# Side-chain replacements in a minibinder against a DUF5103 protein

Target, a DUF5103 domain-containing protein from the FCB group of bacteria: MIIGIINVSSSHPFKGLIIKRFLLLYGLLLCSSISSQQIDTLDFKLPAFSFTPKVFHHPSRVLLNSKIFELEVFTDFPKEDIRQVSLFYRTDAAPRYIEHLFEQNEKRYVFRFNPKKTPAVYITYFFTVSLNNGSMYATPVDSSGTLVPITKYLLDPAEYYKKRSEIKN

Starting binder, 66 residues in three helices: GEDREAAESALRLLRQLFEVMYDSLNPEEREAIRRILRGLENVSPSERRIYLRRAYELMRRMFREQ

The site is a sheet of target strands and their neighboring loops. Binder helix 1 lays L17, V20 and M21 across a patch formed by target F88, Y97 and F126, while binder A10 and L13 rest on target M136. Binder E29, in helix 2, forms a salt bridge with target R96. In helix 3, binder E57 and R60 pair with target R83 and E99, respectively.

All structures and binding effects described here come from computation, and none has been measured. Each step modifies the current lead, initially the starting binder, and is compared with it.

## 1. E47H, R53W and R60T

With E47H, R53W and R60T, predicted affinity is essentially unchanged. Binder W53 still lies against target R83, removing a clash of positive charges but also a hydrogen bond to the backbone of target N132. Binder T60 trades the salt bridge with target E99 for contact with F88, and position 47 stays off the interface. Gains and losses may cancel in the shifted pose. The starting binder remains the lead.

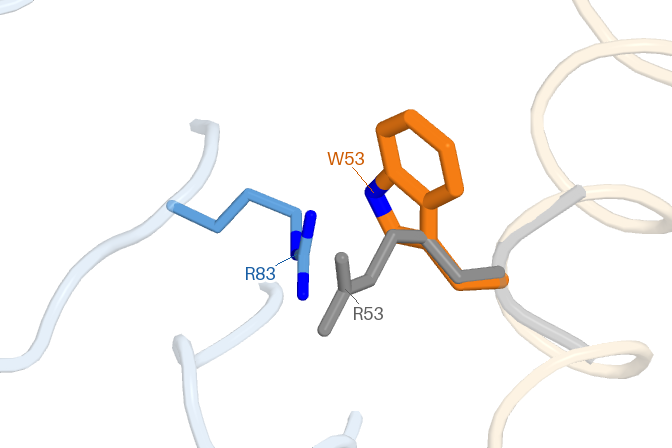
R53W beside target R83, with the old side chain in gray, the new one in orange and target residues in blue. These views use one predicted model apiece and draw its polar contacts as dashes; some don't hold up in repeat predictions, and the text doesn't count them.

## 2. E29Q

E29Q has a negative predicted effect. Glutamine is about the size of glutamate but uncharged, and the salt bridge with target R96 disappears. The pose shifts and binder S24 gains a hydrogen bond to the backbone of target Y97, apparently too little to compensate for the charge pair. The replacement is dropped.

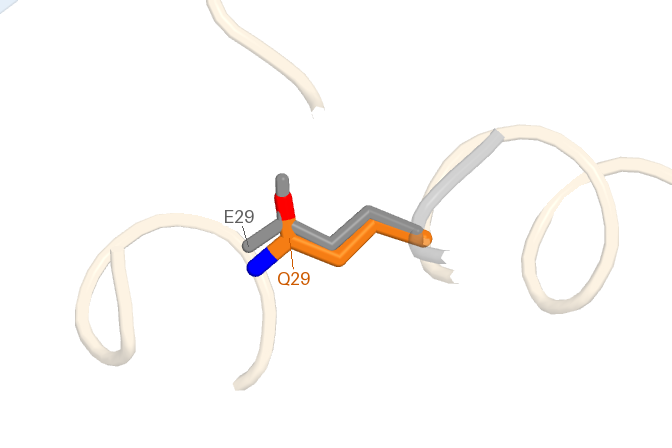
E29Q, with the old binder overlaid on the new pose and no target residue near enough to draw.

## 3. L14F, Q16L and E57K

The variant carrying L14F, Q16L and E57K is predicted to bind much more weakly. Binder Q16 hydrogen-bonds to the backbone of target L147, which a leucine side chain cannot do, and L16 only grazes that loop. Binder K57 loses the salt bridge with target R83, while position 14 has no stable contact either way. The binder adopts a different pose, and no single cause can be assigned. None is kept.

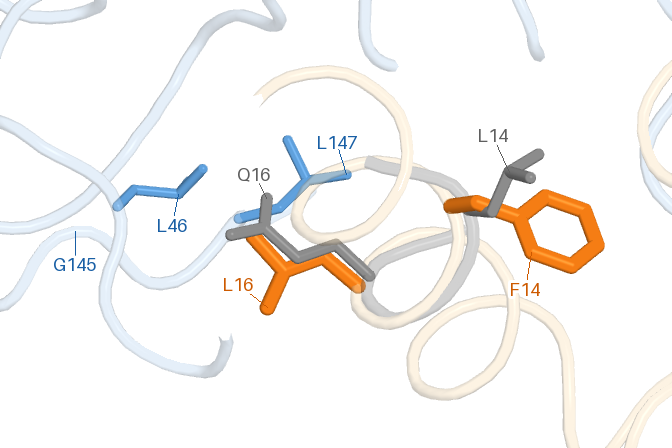
Q16L and L14F with target L46, G145 and L147.

## 4. R60A, M62F and F63I

Predicted affinity decreases sharply with R60A, M62F and F63I. Binder A60 cannot form the salt bridge with target E99, and F62 loses the methionine's marginal contacts. Binder I63 meets target I2 in a different pose, without the backbone hydrogen bond that F63 makes to target E99. Both links to E99 thus vanish together, leaving their separate importance open. The lead is unchanged.

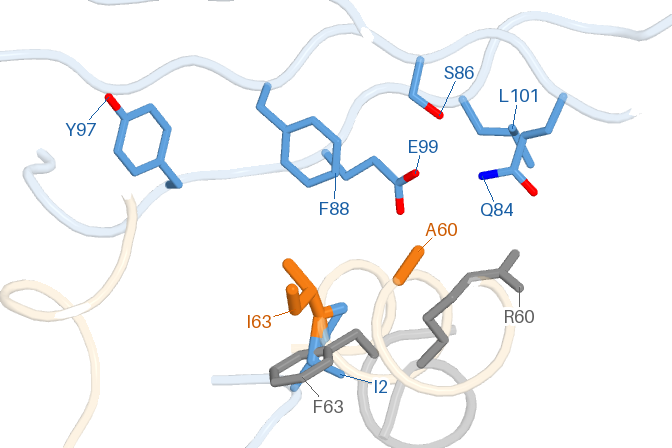
F63I and R60A near target I2, F88, Y97 and E99.

## 5. L17N, E31Q and Y51R

Combining L17N, E31Q and Y51R has a strongly negative predicted effect. No reliable pose emerges, so the new contacts are unknown. In the lead, binder L17 sits on target F126, where a polar asparagine would plausibly be costly to bury. Binder E31 and Y51 have little or no target contact, but their replacements could also contribute. The variant is discarded.

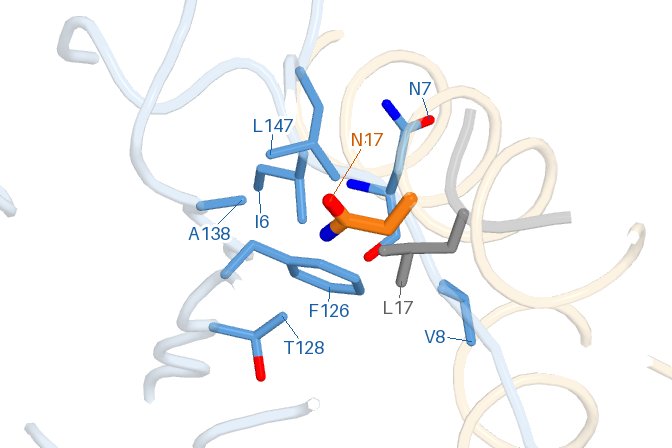
L17N overlaid on the earlier pose, near target F126, T128, A138 and L147.

## 6. R60A

R60A alone increases predicted affinity. The salt bridge with target E99 gives way to a nonpolar contact with F88. As the pose shifts, binder L13 reaches target Y137 and A138, and binder L14 reaches M136. Removing the long arginine may let the helices settle better on the sheet. The loss in step 4 therefore probably involves M62F or F63I. This variant becomes the current lead.

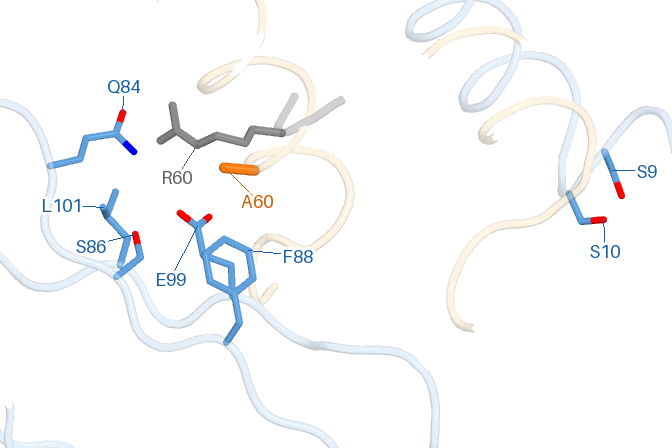
R60A near target Q84, S86, F88, E99 and L101.

## 7. V43A and E57D

The predicted effect of V43A with E57D is positive. Binder A43 loses the valine's contacts with target L29 and S32, and the shorter D57 no longer pairs with target R83. Those losses do not explain the gain, but the accompanying shift may: binder A6 now lies against target N133 and G134, and binder S9 against S135. Both replacements are carried forward, their separate effects unknown.

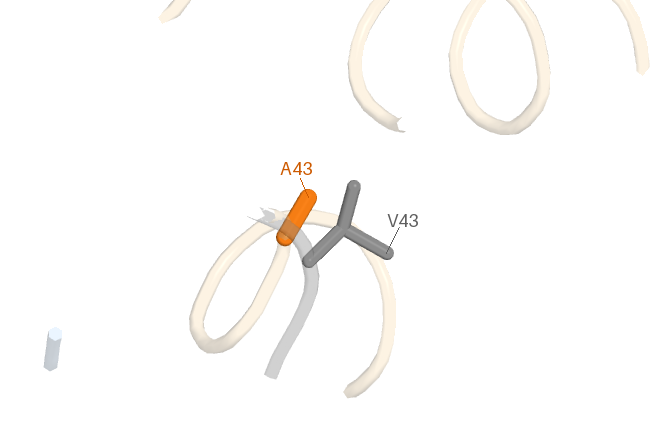
V43A, with the old binder overlaid on the new pose and no target residue in range.

## 8. E29Q and N42L

With E29Q and N42L, the binder is far inferior by the score. Binder Q29 merely brushes target R96, and position 42 has no lasting contact before or after. The shifted pose also brings binder R53 near the like charge of target R83. The lost salt bridge echoes step 2, although N42L may add to the damage. Neither is retained.

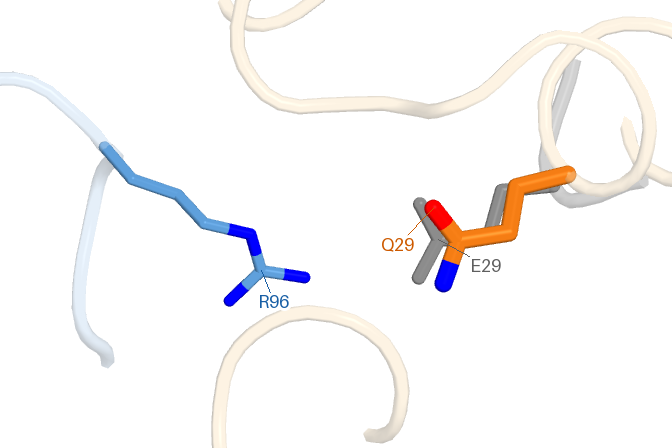
E29Q beside target R96.

## 9. A10V, L13F and E65Q

A10V, L13F and E65Q together greatly decrease predicted affinity. Binder V10 loses the alanine's contact with target M136. Binder F13 keeps the leucine's partners and adds target F49, yet binder A6 and S9 lose their hold on target residues 133–135, suggesting that extra bulk lifts this end of helix 1. Binder Q65 also gives up contact with target I98 and hydrogen bonds to E99 and H100. Either end could be responsible, and the lead stands.

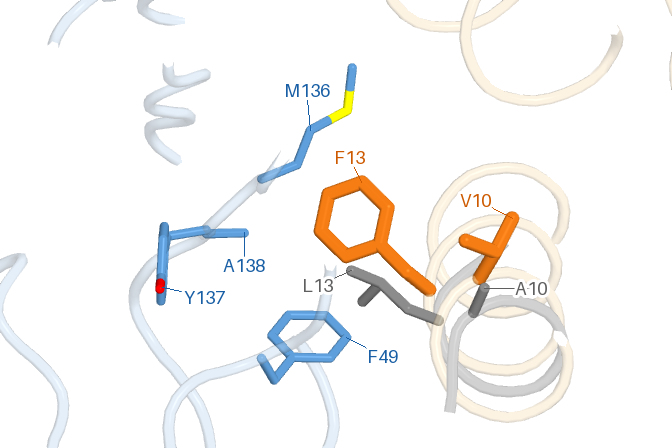
L13F and A10V with target F49, M136, Y137 and A138.

## 10. A7L, L17M and R49A

The binder with A7L, L17M and R49A is predicted to bind more tightly. Where binder L17 touches only target F126, the longer, flexible M17 spans F88, F126 and T128. Positions 7 and 49 have no stable target contact in either design. Fuller coverage of the patch is a plausible explanation, though L17M is not tested alone and the pose shifts. All three enter the current lead.

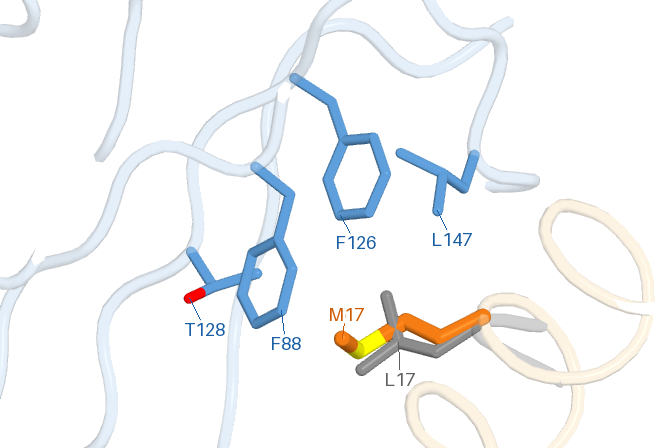
L17M with target F88, F126, T128 and L147.

## 11. V20I, E28R and M62F

Predicted affinity decreases with V20I, E28R and M62F. Binder I20 keeps the valine's contacts with target Y97, L147 and P149, F62 preserves a backbone hydrogen bond to target R96, and position 28 stays unengaged. The contacts do not explain the decline. The set is dropped.

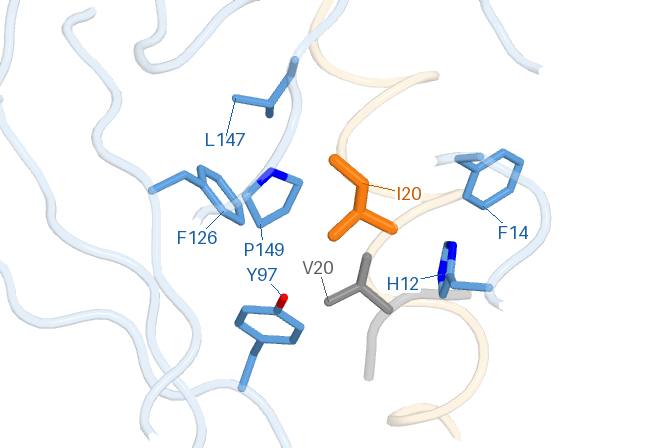
V20I near target Y97, F126, L147 and P149.

## 12. L25M and L52I

L25M with L52I is inferior by the score. Position 25 only skims target R96 with either side chain. Binder L52 rests on target G134, whereas I52 just grazes M136; branching nearer the backbone may fit this spot less well. In the shifted pose, binder S24 gains contacts, but binder F63 leaves target F88 and binder R64 leaves Q84 and L101. Neither replacement is kept.

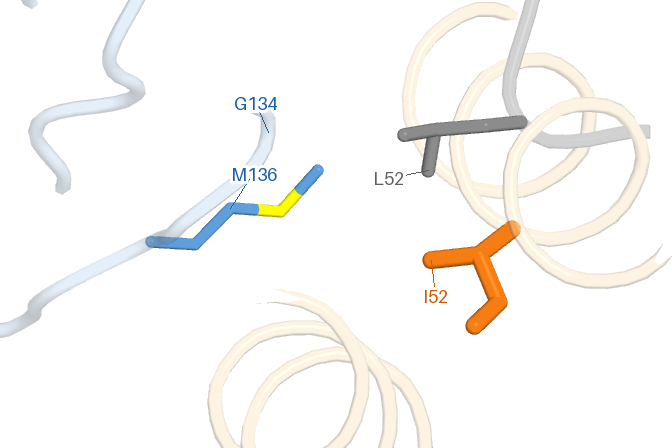
L52I with target G134 and M136.

## 13. V20I and Y51A

The predicted effect of V20I with Y51A is strongly negative. Binder I20 again meets target Y97, L147 and P149, and neither residue at binder position 51 holds a target contact. The binder nevertheless takes a different pose, which these local contacts cannot account for. The lead stays.

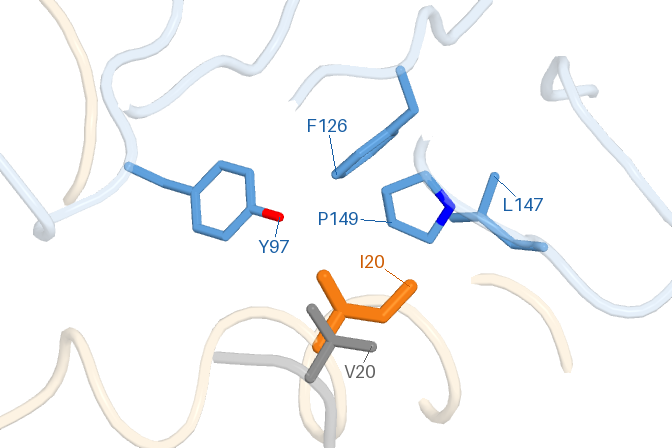
V20I with target Y97, F126, L147 and P149, the old binder overlaid on the new pose.

## 14. Y51A

Y51A by itself is predicted to bind much more weakly. No direct contact is lost at position 51, but the pose shifts and binder A6 and S9 detach from target residues 133–135. The tyrosine may support the binder's own helix packing and so position the interface indirectly. This replacement could account for step 13, and Y51 is retained.

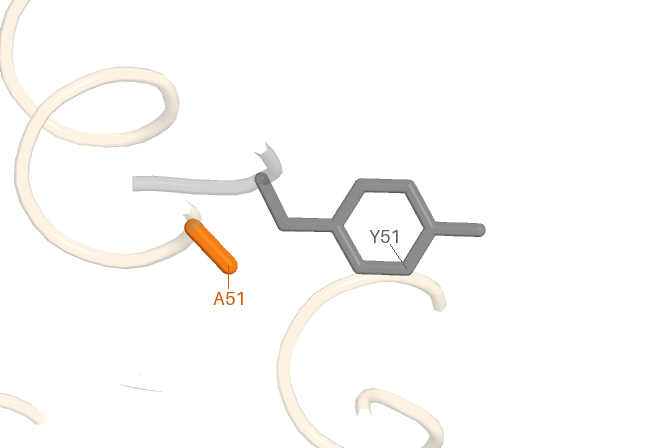
Y51A, with no target residue close enough to draw.

## 15. V20I

On its own, V20I leaves predicted affinity about level. The extra carbon is accommodated against the same target residues, Y97, L147 and P149, and binder S24 gains a contact with target P95. This points to the accompanying replacements as the likely problems in steps 11 and 13. The lead keeps V20.

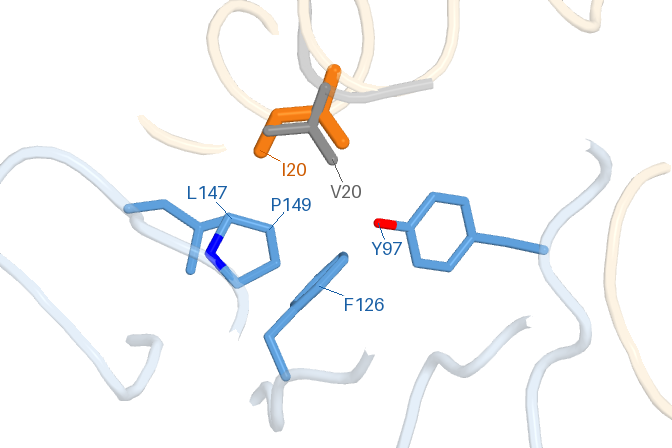
V20I alongside target Y97, F126, L147 and P149.

## 16. F63Q

F63Q decreases predicted affinity. Binder F63 lies against the rings of target F88 and Y97 while its backbone hydrogen-bonds to that of E99. Q63 still bonds to the E99 backbone but loses both ring contacts, and binder V20 also leaves target Y97. A polar link seems a poor substitute for aromatic packing here, so F63 stays.

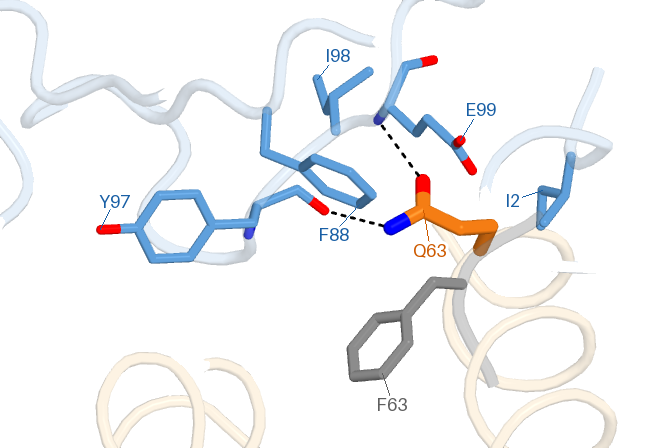
F63Q near target F88, Y97, I98 and E99.

## 17. S44P

The predicted effect of S44P is neutral. Binder position 44 lies in a loop, without a lasting target contact as either residue, and appears to tolerate proline's restricted backbone. Binder Y56 gains contact with target S130 while binder A6 loses G134. The lead is unchanged.

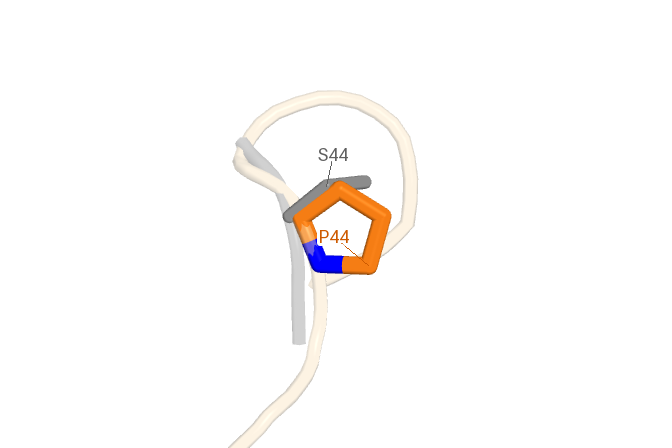
S44P, with the old binder overlaid on the new pose and no target residue nearby.

## The final design and what the predictions favor

The best design is the lead from step 10, carrying A7L, L17M, V43A, R49A, E57D and R60A. It is predicted to bind much more tightly than the starting binder, and its interface is modelled with confidence.

Final sequence: GEDREALESALRLLRQMFEVMYDSLNPEEREAIRRILRGLENASPSERAIYLRRAYDLMARMFREQ

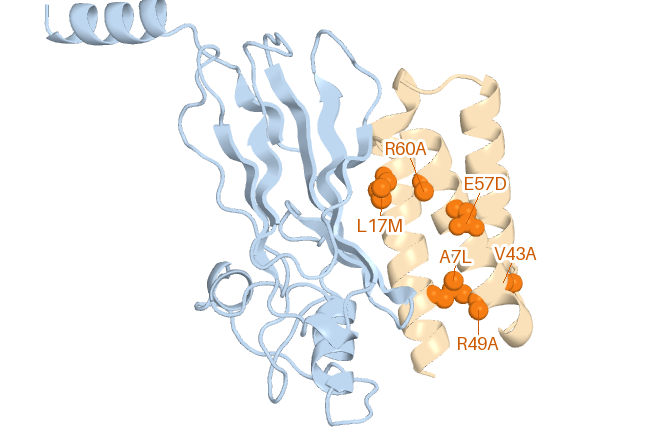
The final complex, with the target in pale blue, the binder in pale orange and side chains that differ from the start as orange spheres.

The predictions favor nonpolar coverage of target F88, Y97 and F126, supplied by binder M17, V20, M21 and an aromatic F63. Position 20 accepts valine or isoleucine. Near target residues 133–138, the favored arrangement has small binder residues at 6, 9 and 10, leucines at 13, 14 and 52, and Y56 bonding to the G134 backbone.

Around this core, the predictions favor a negative charge at binder 29 facing target R96. The best design also keeps binder Q16 bonded to the backbone of target L147, and binder F63, R64 and E65 engaged with target E99. Not every salt bridge is worth keeping: alanine is preferred to arginine at binder 60, and the pair between binder 57 and target R83 is dispensable.

The clearest changes to avoid are neutralizing binder E29, replacing F63 with glutamine and cutting Y51 down to alanine, even though Y51 has no stable target contact. Added bulk at binder 10 and 13, leucine at 16, asparagine at 17, isoleucine at 52 and phenylalanine at 62 are also suspect, but appear only in combinations.